The starting design was a 65-residue helical minibinder that laid its second helix against a mostly helical patch on a STAS/SEC14 domain-containing protein from Lysobacter.

Target sequence: MDATWGHEDESPPESPPDDFGPVTMQWDRSIPGVLRVVIHGIGGDADAALRRWLYNFNMAREAGLRRILVVLELDGPQISEPRLARMIAAVASTDVGEFRVAIVQTRIERQNNDELGVLIAIEHGITARVFPDERSALVWLHYGER

Starting binder: MDEEEVRRAREALRRLLEELATDPYQRRQAEVLLRFFDYLVRRLGRSPEEAYRVAAAQARRRLGP

This is the structural model for those sequences.
């Protein structure tokens, strides 16, 4: 969904169908071997989060990449534990076992939910870890143990 | 499910976590590991003993030397 409208045709924006929630995603493939995505906006919707994860895994797969760096810059509510668990089980039911996923979370108050999600993901066979910054995440993506 | 066994296993995990966590960041991770134990028991239906083993293994990877 475009964050801004062009000026040439200015029909008001319709109420957006939020396939990915009220967020923007910015993809960057300049880091060799890594799909980097920065997610800005309002989180808390587990179904939207599931769609974002599936989209990003598929994008990485189609690009021949198996390392994903997800930088989270989300406000709003956090996904409840039951919904988080269901979301992760759904992701894990797809072909994601060969991926390595680093999640960058700089906000202390959101780190616990991300860490729980990673522990659940690991139990389902997904290699994942949370980091406070991108530099440490990239080191782990390239050189870290499982 | 034997709730007394769950309580004992959870307390054993809490004690291990107190032993392993050395700074405020690791103490936050320890809180998450207790929630993870609860997930293993309550949502996945693992026995308290198995949930303890899984959570303790994660604790040692993340917190210990």
């Amino acid at each position: 969904m475009d964050a801004t409208w062009g000026h040439e045709d200015e029909s008001p924006p319709e109420s957006p169908p939020d396939d990915f929630g009220p967020v923007t995603m910015q993809w960057d493939r300049s880091i060799p071997g890594v799909l980097r995505v920065v997610i800005h906006g309002i989180g808390g919707d587990a179904d939207a989060a599931l769609r974002r994860w599936l989209y990003n895994f598929n994008m990485a797969r189609e690009a021949g990449l198996r390392r994903i760096l997800v930088v989270l810059e989300l406000d709003g509510p956090q996904i409840s534990e039951p919904r988080l668990a269901r979301m992760i089980a759904a992701v894990a039911s797809t072909d994601v076992g060969e991926f390595r996923v680093a999640i960058v979370q700089t906000r202390i108050e959101r780190q616990n939910n991300d860490e729980l999600g990673v522990l659940i993901a690991i139990e389902h066979g997904i290699t994942a870890r949370v980091f406070p910054d991108e530099r440490s995440a990239l080191v782990w993506l390239h050189y870290g143990e499982r | 499910m034997d709730e007394e066994e769950v309580r004992r296993a959870r307390e054993a995990l809490r004690r291990l976590l107190e032993e392993l966590a050395t700074d405020p960041y690791q103490r936050r991770q320890a809180e998450v590991l207790l929630r993870f134990f609860d997930y293993l028991v309550r949502r996945l239906g693992r026995s308290p003993e198995e949930a303890y083993r899984v959570a303790a293994a994660q604790a040692r990877r993340r917190l210990g030397p």

Binder residues Val32, Leu33, Phe36 and Tyr39 covered the target's hydrophobic Leu116, Leu119 and Ile120. Around them, binder Arg35 hydrogen-bonded to target Asn113, while Arg46 and Arg62 formed salt bridges with target Glu123 and Glu115, respectively. Every residue numbered above 65 belongs to the target, and the others named here are the binder's.

All structures and binding effects were computed, and none was tested experimentally. Each mutant was built on and compared with the best design so far, called the reference.

## Mutant 1

Let's talk about p.Glu31Gln + p.Arg43Met, which was predicted to help binding. Binder Arg43 had rested against target Pro82, whereas methionine lay against Ala85, plausibly a good nonpolar match. Glu31 had only grazed target Asn112, and glutamine made no lasting contact. Either mutation could have contributed, and both were carried forward.

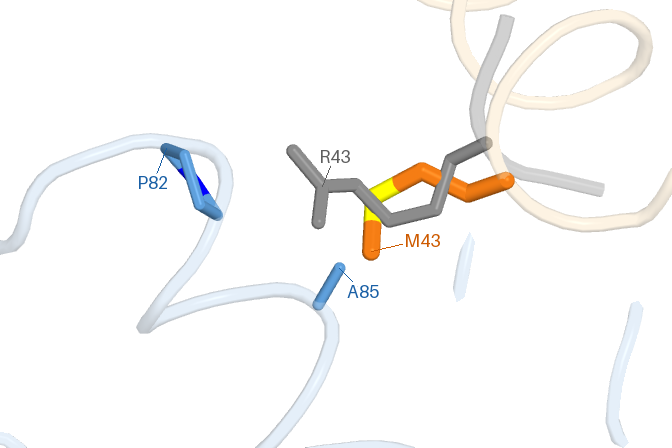
The p.Arg43Met site, with the old side chain in gray, the new one in orange, and target Pro82 and Ala85 in blue. In every panel, a dashed line is a polar contact in that particular model; the text goes by what most predictions agree on, which may be fewer bonds.

## Mutant 2

The p.Phe36Met + p.Arg46Ser mutant's predicted grip was far looser than the reference's. Binder Phe36 had covered target Leu119, Ile120 and Glu123, while Arg46 paired with that glutamate. The mutant could not be placed reliably, so its contacts were unknown, but removing a broad ring and a salt bridge together probably undermined this patch.

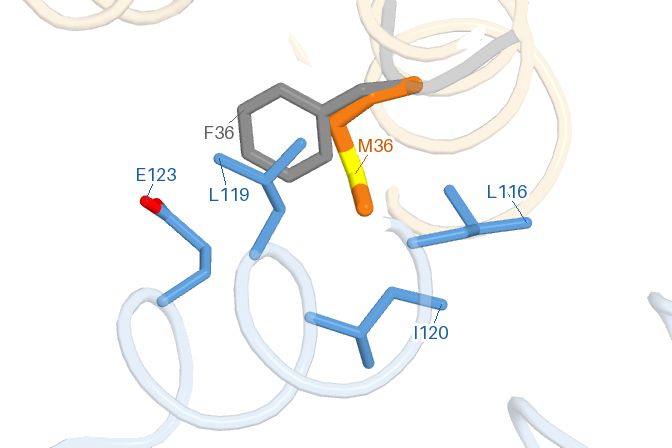
The p.Phe36Met mutation laid onto the reference pose, near target Leu119, Ile120 and Glu123.

## Mutant 3

As far as predicted binding went, p.Tyr39Phe + p.Met43Leu was detrimental. Binder Phe39 still touched target Ala85 and Ile120 but, lacking the hydroxyl, lost the hydrogen bond to His124. Leu43 gave up Ala85 and merely brushed Pro82, and Phe36 shifted from Ile120 to Leu116. The cost may have come from the missing bond, the altered packing or both.

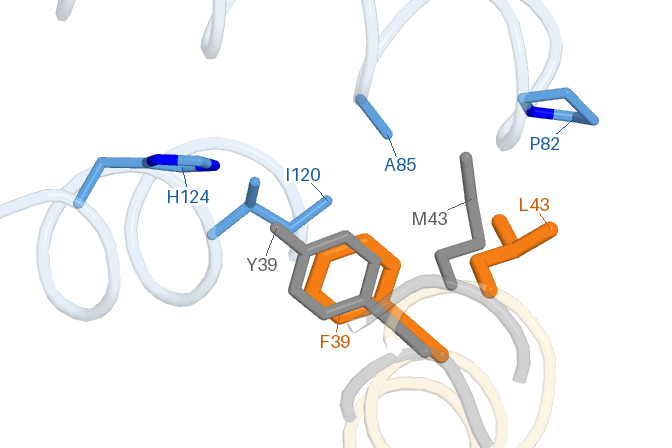
The p.Tyr39Phe + p.Met43Leu sites with target Pro82, Ala85, Ile120 and His124.

## Mutant 4

Next came p.Arg28Pro + p.Phe36Tyr, which was predicted to hurt binding badly. Binder Arg28 had leaned on target Ile108, while proline only skimmed Asn112 and may have strained the helix. Tyr36 kept Leu119 and hydrogen-bonded to Glu123, but lost Ile120. Neither that bond nor new packing between binder Leu44 and Glu123 was enough to compensate.

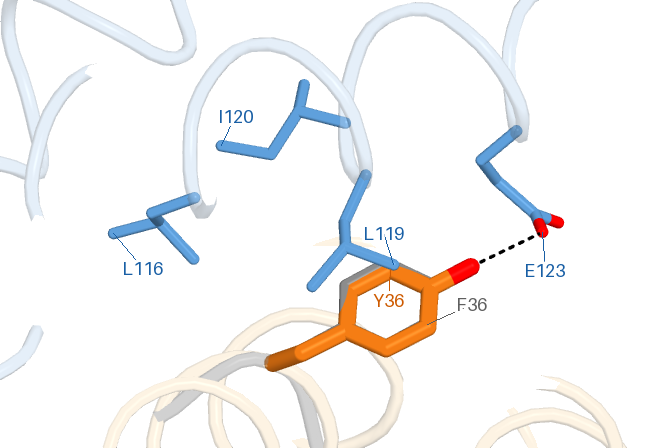
The p.Phe36Tyr site near target Leu119, Ile120 and Glu123, with the old binder laid onto the new pose.

## Mutant 5

With p.Gln29Arg + p.Leu44Ala, the modelled grip was tighter than before. Binder Gln29 had hardly reached target Glu115, but the longer, positively charged arginine formed a salt bridge with it. Nearby, Arg28 gained hydrogen bonds to the Ile108 backbone and, through its own backbone, to Asn112, while Val32 picked up Leu119. Ala44 gave up only a faint contact with Glu123. The salt bridge seemed the likeliest contributor, though it was not tested alone. Both mutations entered the reference.

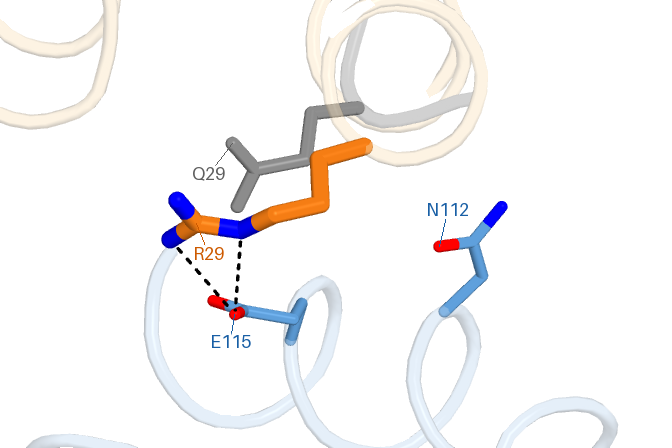
The p.Gln29Arg site beside target Asn112 and Glu115.

## Mutant 6

For computed binding, p.Arg29Tyr + p.Val32His + p.Arg35Asn was strongly detrimental. Binder Tyr29 touched target Glu115 but could not pair with its charge. His32 and Asn35 both hydrogen-bonded to Asn112, yet position 32 lost Leu116 and Leu119, and position 35 lost Asn113 and Leu116. Arg28's hydrogen bonds also disappeared. The new polar contacts were apparently poor payment for a salt bridge and hydrophobic cover.

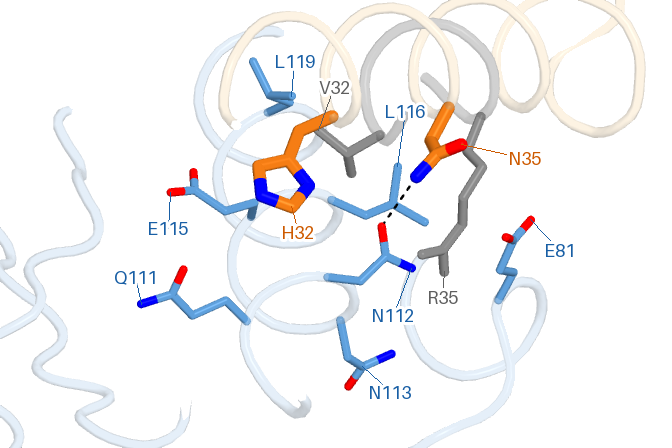
The p.Val32His + p.Arg35Asn sites with target Asn112, Asn113, Glu115, Leu116 and Leu119.

## Mutant 7

Consider p.Tyr39Glu + p.Met43Leu + p.Arg62Gln, which hurt predicted binding severely. No dependable pose emerged. In the reference, binder Tyr39 had contacted target Ala85, Ile120 and His124, Met43 had touched Pro82 and Ala85, and Arg62 had paired with Glu115. A carboxylate probably suited tyrosine's largely nonpolar surroundings poorly, although the three effects could not be separated.

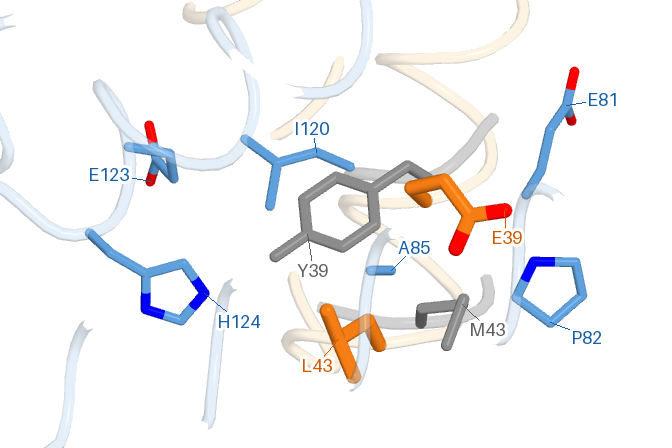
The p.Tyr39Glu + p.Met43Leu sites with target Pro82, Ala85, Ile120 and His124.

## Mutant 8

The p.Arg28Leu + p.Tyr39Ile mutant was expected to hold the target more loosely. Binder Leu28 kept the backbone hydrogen bond to target Asn112, which needs no particular side chain, but lost its hold on Ile108. Ile39 settled on Leu116 instead of Ala85, Ile120 and His124, and Arg35 lost its bond to Asn113. Both replacements may have lacked the reach and polar tips of the originals.

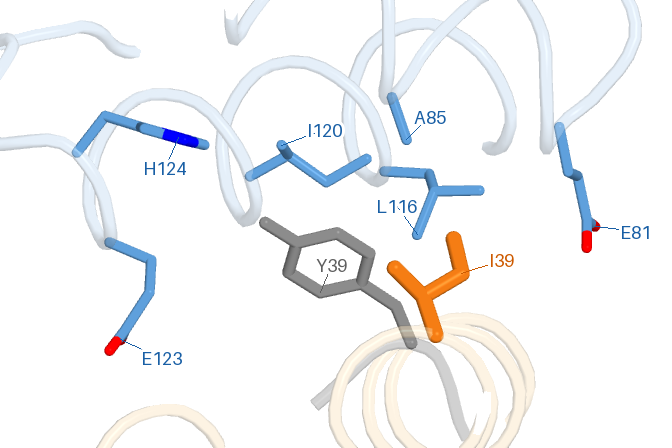
The p.Tyr39Ile site among target Ala85, Leu116, Ile120 and His124.

## Mutant 9

In terms of predicted binding, p.Asp23Thr + p.Tyr25Phe was about neutral. Binder position 23, in a loop, made no steady contact either way. Tyr25 had touched target Ile108, while Phe25 found no stable partner. Arg29 gained packing on Glu115, but the Arg28 bond to Ile108 and the Val32 contact with Leu119 went. The reference stayed unchanged.

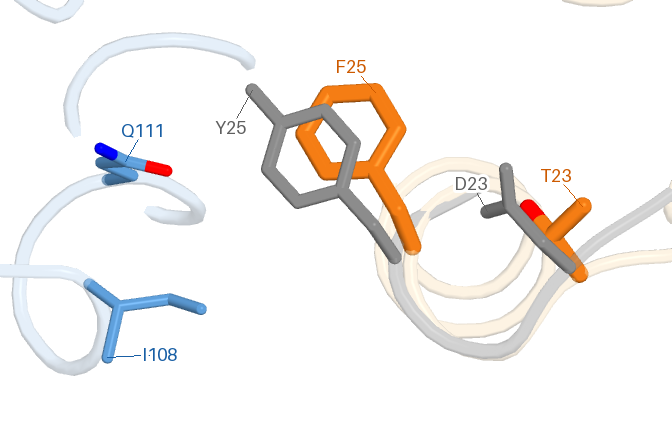
The p.Asp23Thr + p.Tyr25Phe sites with target Ile108 and Gln111.

## Mutant 10

Let's turn to p.Arg35Gly + p.Phe36Gln, which was predicted to hurt binding greatly. These binder neighbors had together covered target Leu116, Leu119 and Ile120, with Arg35 also bonding to Asn113. The mutant had no trustworthy placement. Glycine offers no side chain and tends to destabilize helices, and glutamine is polar, so the hydrophobic center probably lost much of its cover.

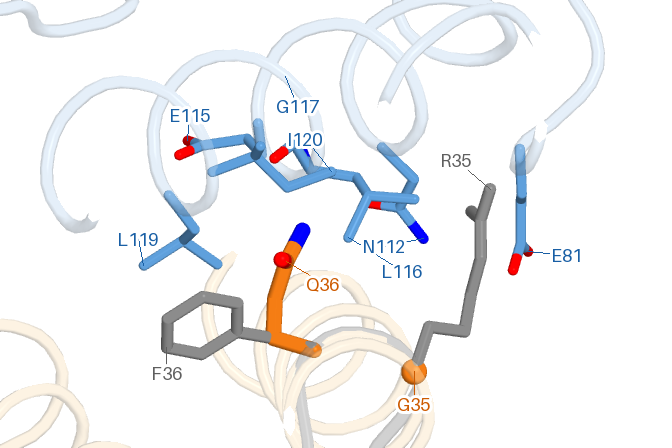
The p.Arg35Gly + p.Phe36Gln mutations laid onto the reference pose, near target Leu116, Leu119 and Ile120.

## Mutant 11

The computed grip of p.Tyr39Arg + p.Val54Glu was much looser than before. Binder Arg39 kept target Ile120 and formed a salt bridge with Glu123, but left Ala85 and His124. Arg35 lost Asn113 and Leu116, and Val32 lost Leu119. On the third helix, Val54 had grazed Glu123, whereas Glu54 made no lasting contact, perhaps because the two acids repelled each other.

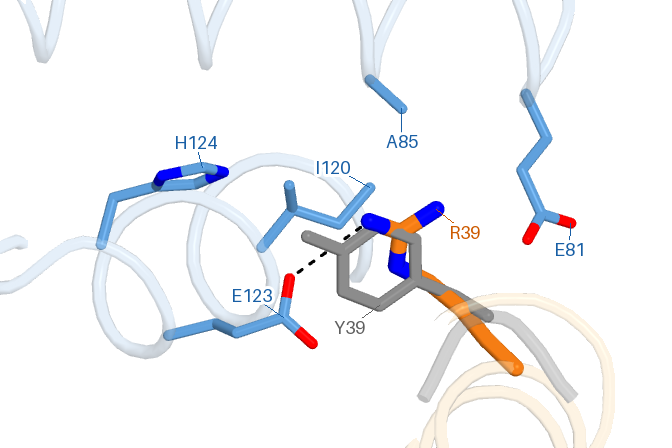
The p.Tyr39Arg site with target Ala85, Ile120, Glu123 and His124.

## Mutant 12

As far as modelled binding went, p.Tyr25Phe + p.Val32Ala + p.Arg62Leu was beneficial. Binder Phe25 left target Ile108 to lie against Gln111, Val130, Phe131 and Pro132, with its backbone bonding to Gln111. Ala32 kept Asn112 and Glu115 but released Leu116 and Leu119. Leu62 traded the Glu115 salt bridge and Leu119 contact for packing on Arg129. Arg29 gained a hydrogen bond to the Val130 backbone, while Arg28 lost its earlier hydrogen bonds and met Gln111.

Phe25 had found no such site in mutant 9, so the smaller residue at 32, the change at 62 or both may have let the binder settle toward the target's strand. All three mutations were carried forward.

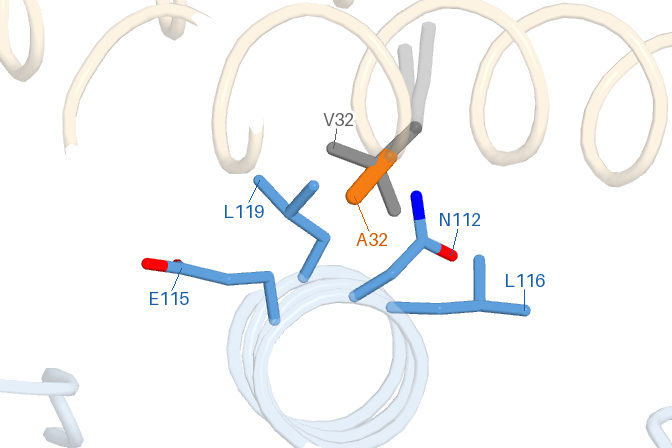
The p.Val32Ala site facing target Asn112, Glu115, Leu116 and Leu119.

## Mutant 13

Now take p.Ala32Glu + p.Arg35Asp, which sharply weakened predicted binding. Binder Ala32 had sat against target Asn112 and Glu115, and Arg35 had bonded to Asn112 and Asn113 while covering Leu116. No reliable pose was found, but placing two acids near Glu115 plausibly caused repulsion.

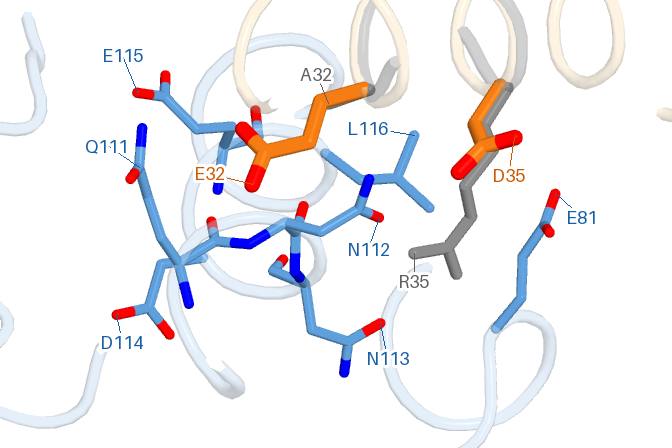
The p.Ala32Glu + p.Arg35Asp mutations laid onto the reference pose, near target Asn112, Asn113, Asp114 and Glu115.

## Mutant 14

The p.Ala32Lys + p.Phe36Ala mutant's expected hold was far weaker than the reference's, and its position on the target was uncertain. Lysine might have complemented target Glu115, but it may have been too bulky where alanine had fitted. Meanwhile, Ala36 lacked the ring that had covered Leu119 and Ile120, which could have masked any benefit from the charge.

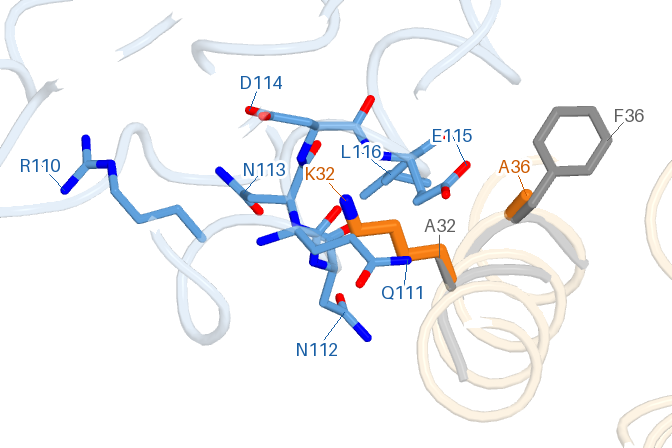
The p.Ala32Lys + p.Phe36Ala mutations laid onto the reference pose, with target Asn112, Glu115 and Leu116.

## Mutant 15

For predicted binding, p.Arg29Asn + p.Arg61Asp was detrimental. Binder Asn29 still touched target Glu115 but lost the salt bridge and the bond to Val130, and Phe25 lost its Val130 packing and Gln111 bond. Asp61 turned a like-charge approach to Arg129 into a salt bridge, while giving up a bond to the Arg146 backbone. The network around Arg29 apparently mattered more than that repair.

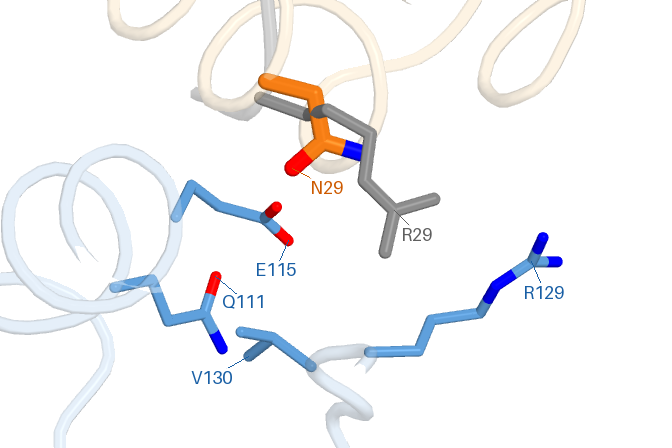
The p.Arg29Asn site with target Gln111, Glu115, Arg129 and Val130.

## Mutant 16

Let's look at p.Gln31Ala + p.Tyr39Glu + p.Leu62His, which was computed to hurt binding badly. Binder position 31 only brushed target Asn112 either way. Glu39 lost tyrosine's contact with Ile120 and sat close to the like-charged Glu81, while His62 merely skimmed Ile122 and Arg129. Repulsion and poorer packing were the likely causes, consistent with mutant 7.

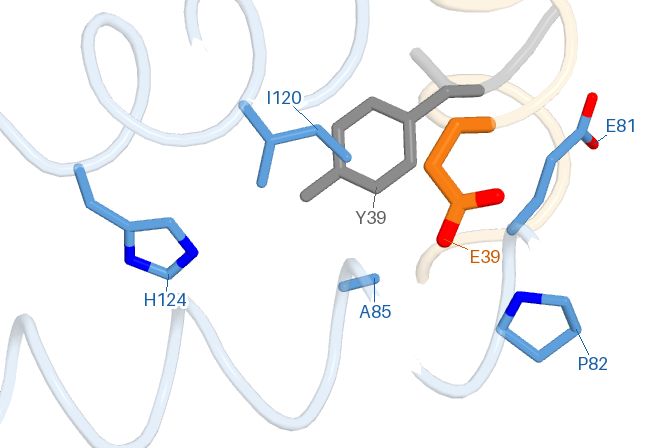
The p.Tyr39Glu site near target Glu81, Ala85 and Ile120.

## Mutant 17

With p.Phe36Val + p.Gln58Val, the predicted grip was far looser than before. Both original binder residues had touched target Leu119, and Phe36 had also reached Ile120 and Glu123. The mutant gave no credible pose. Valine is hydrophobic, but it is short and less comfortable in helices, so it probably could not replace them.

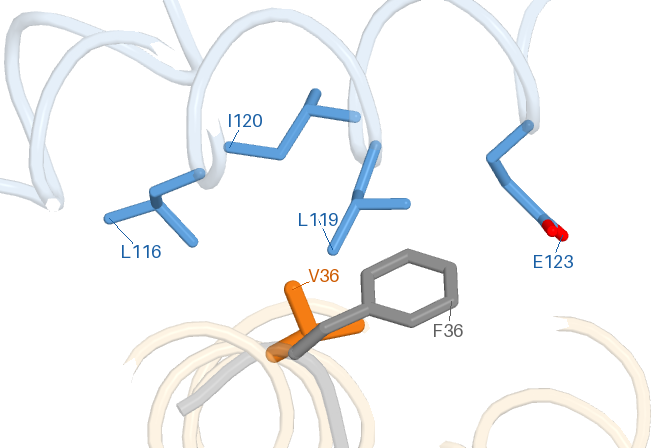
The p.Phe36Val site with target Leu116, Leu119, Ile120 and Glu123.

## What the predictions favored

The best design was mutant 12, which had a confidently modelled interface and was predicted to bind far better than the start. It carried p.Tyr25Phe + p.Gln29Arg + p.Glu31Gln + p.Val32Ala + p.Arg43Met + p.Leu44Ala + p.Arg62Leu.

Final binder: MDEEEVRRAREALRRLLEELATDPFQRRRAQALLRFFDYLVRMAGRSPEEAYRVAAAQARRLLGP

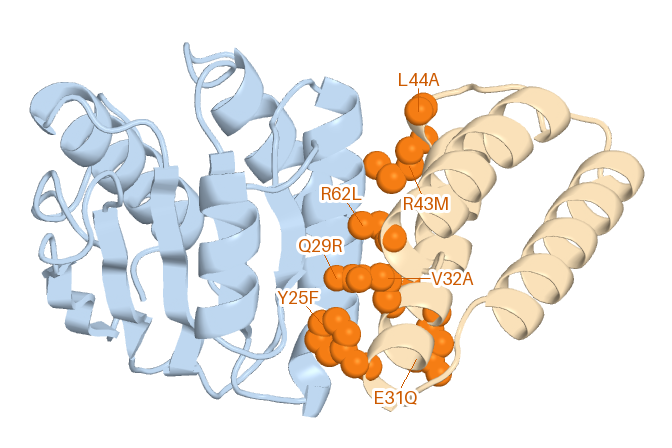
The final complex, with the target in pale blue, the binder in pale orange and side chains that differ from the start as orange spheres.

Because mutations always came in groups, the preferences at each position remained inferences. The predictions favored a second helix with Phe36 over target Leu119 and Ile120, supported by Leu33 and Tyr39. Along that helix they favored long, positive side chains, with Arg29 reaching target Glu115 and the Val130 backbone, and Arg35 bonding to Asn112 and Asn113 while covering Leu116. Arg28 and Arg46 were also retained, beside target Gln111 and Glu123. Aromatic Phe25, small Ala32 and nonpolar Leu62 were favored as a set that extended the interface onto the target's strand.

The predictions argued against replacing binder Phe36, even with tyrosine, against shortening Arg29 or Arg35, against bulky polar or charged residues at 32, and against either charge at 39. New salt bridges and hydrogen bonds did not rescue predicted binding in mutants that disturbed those positions.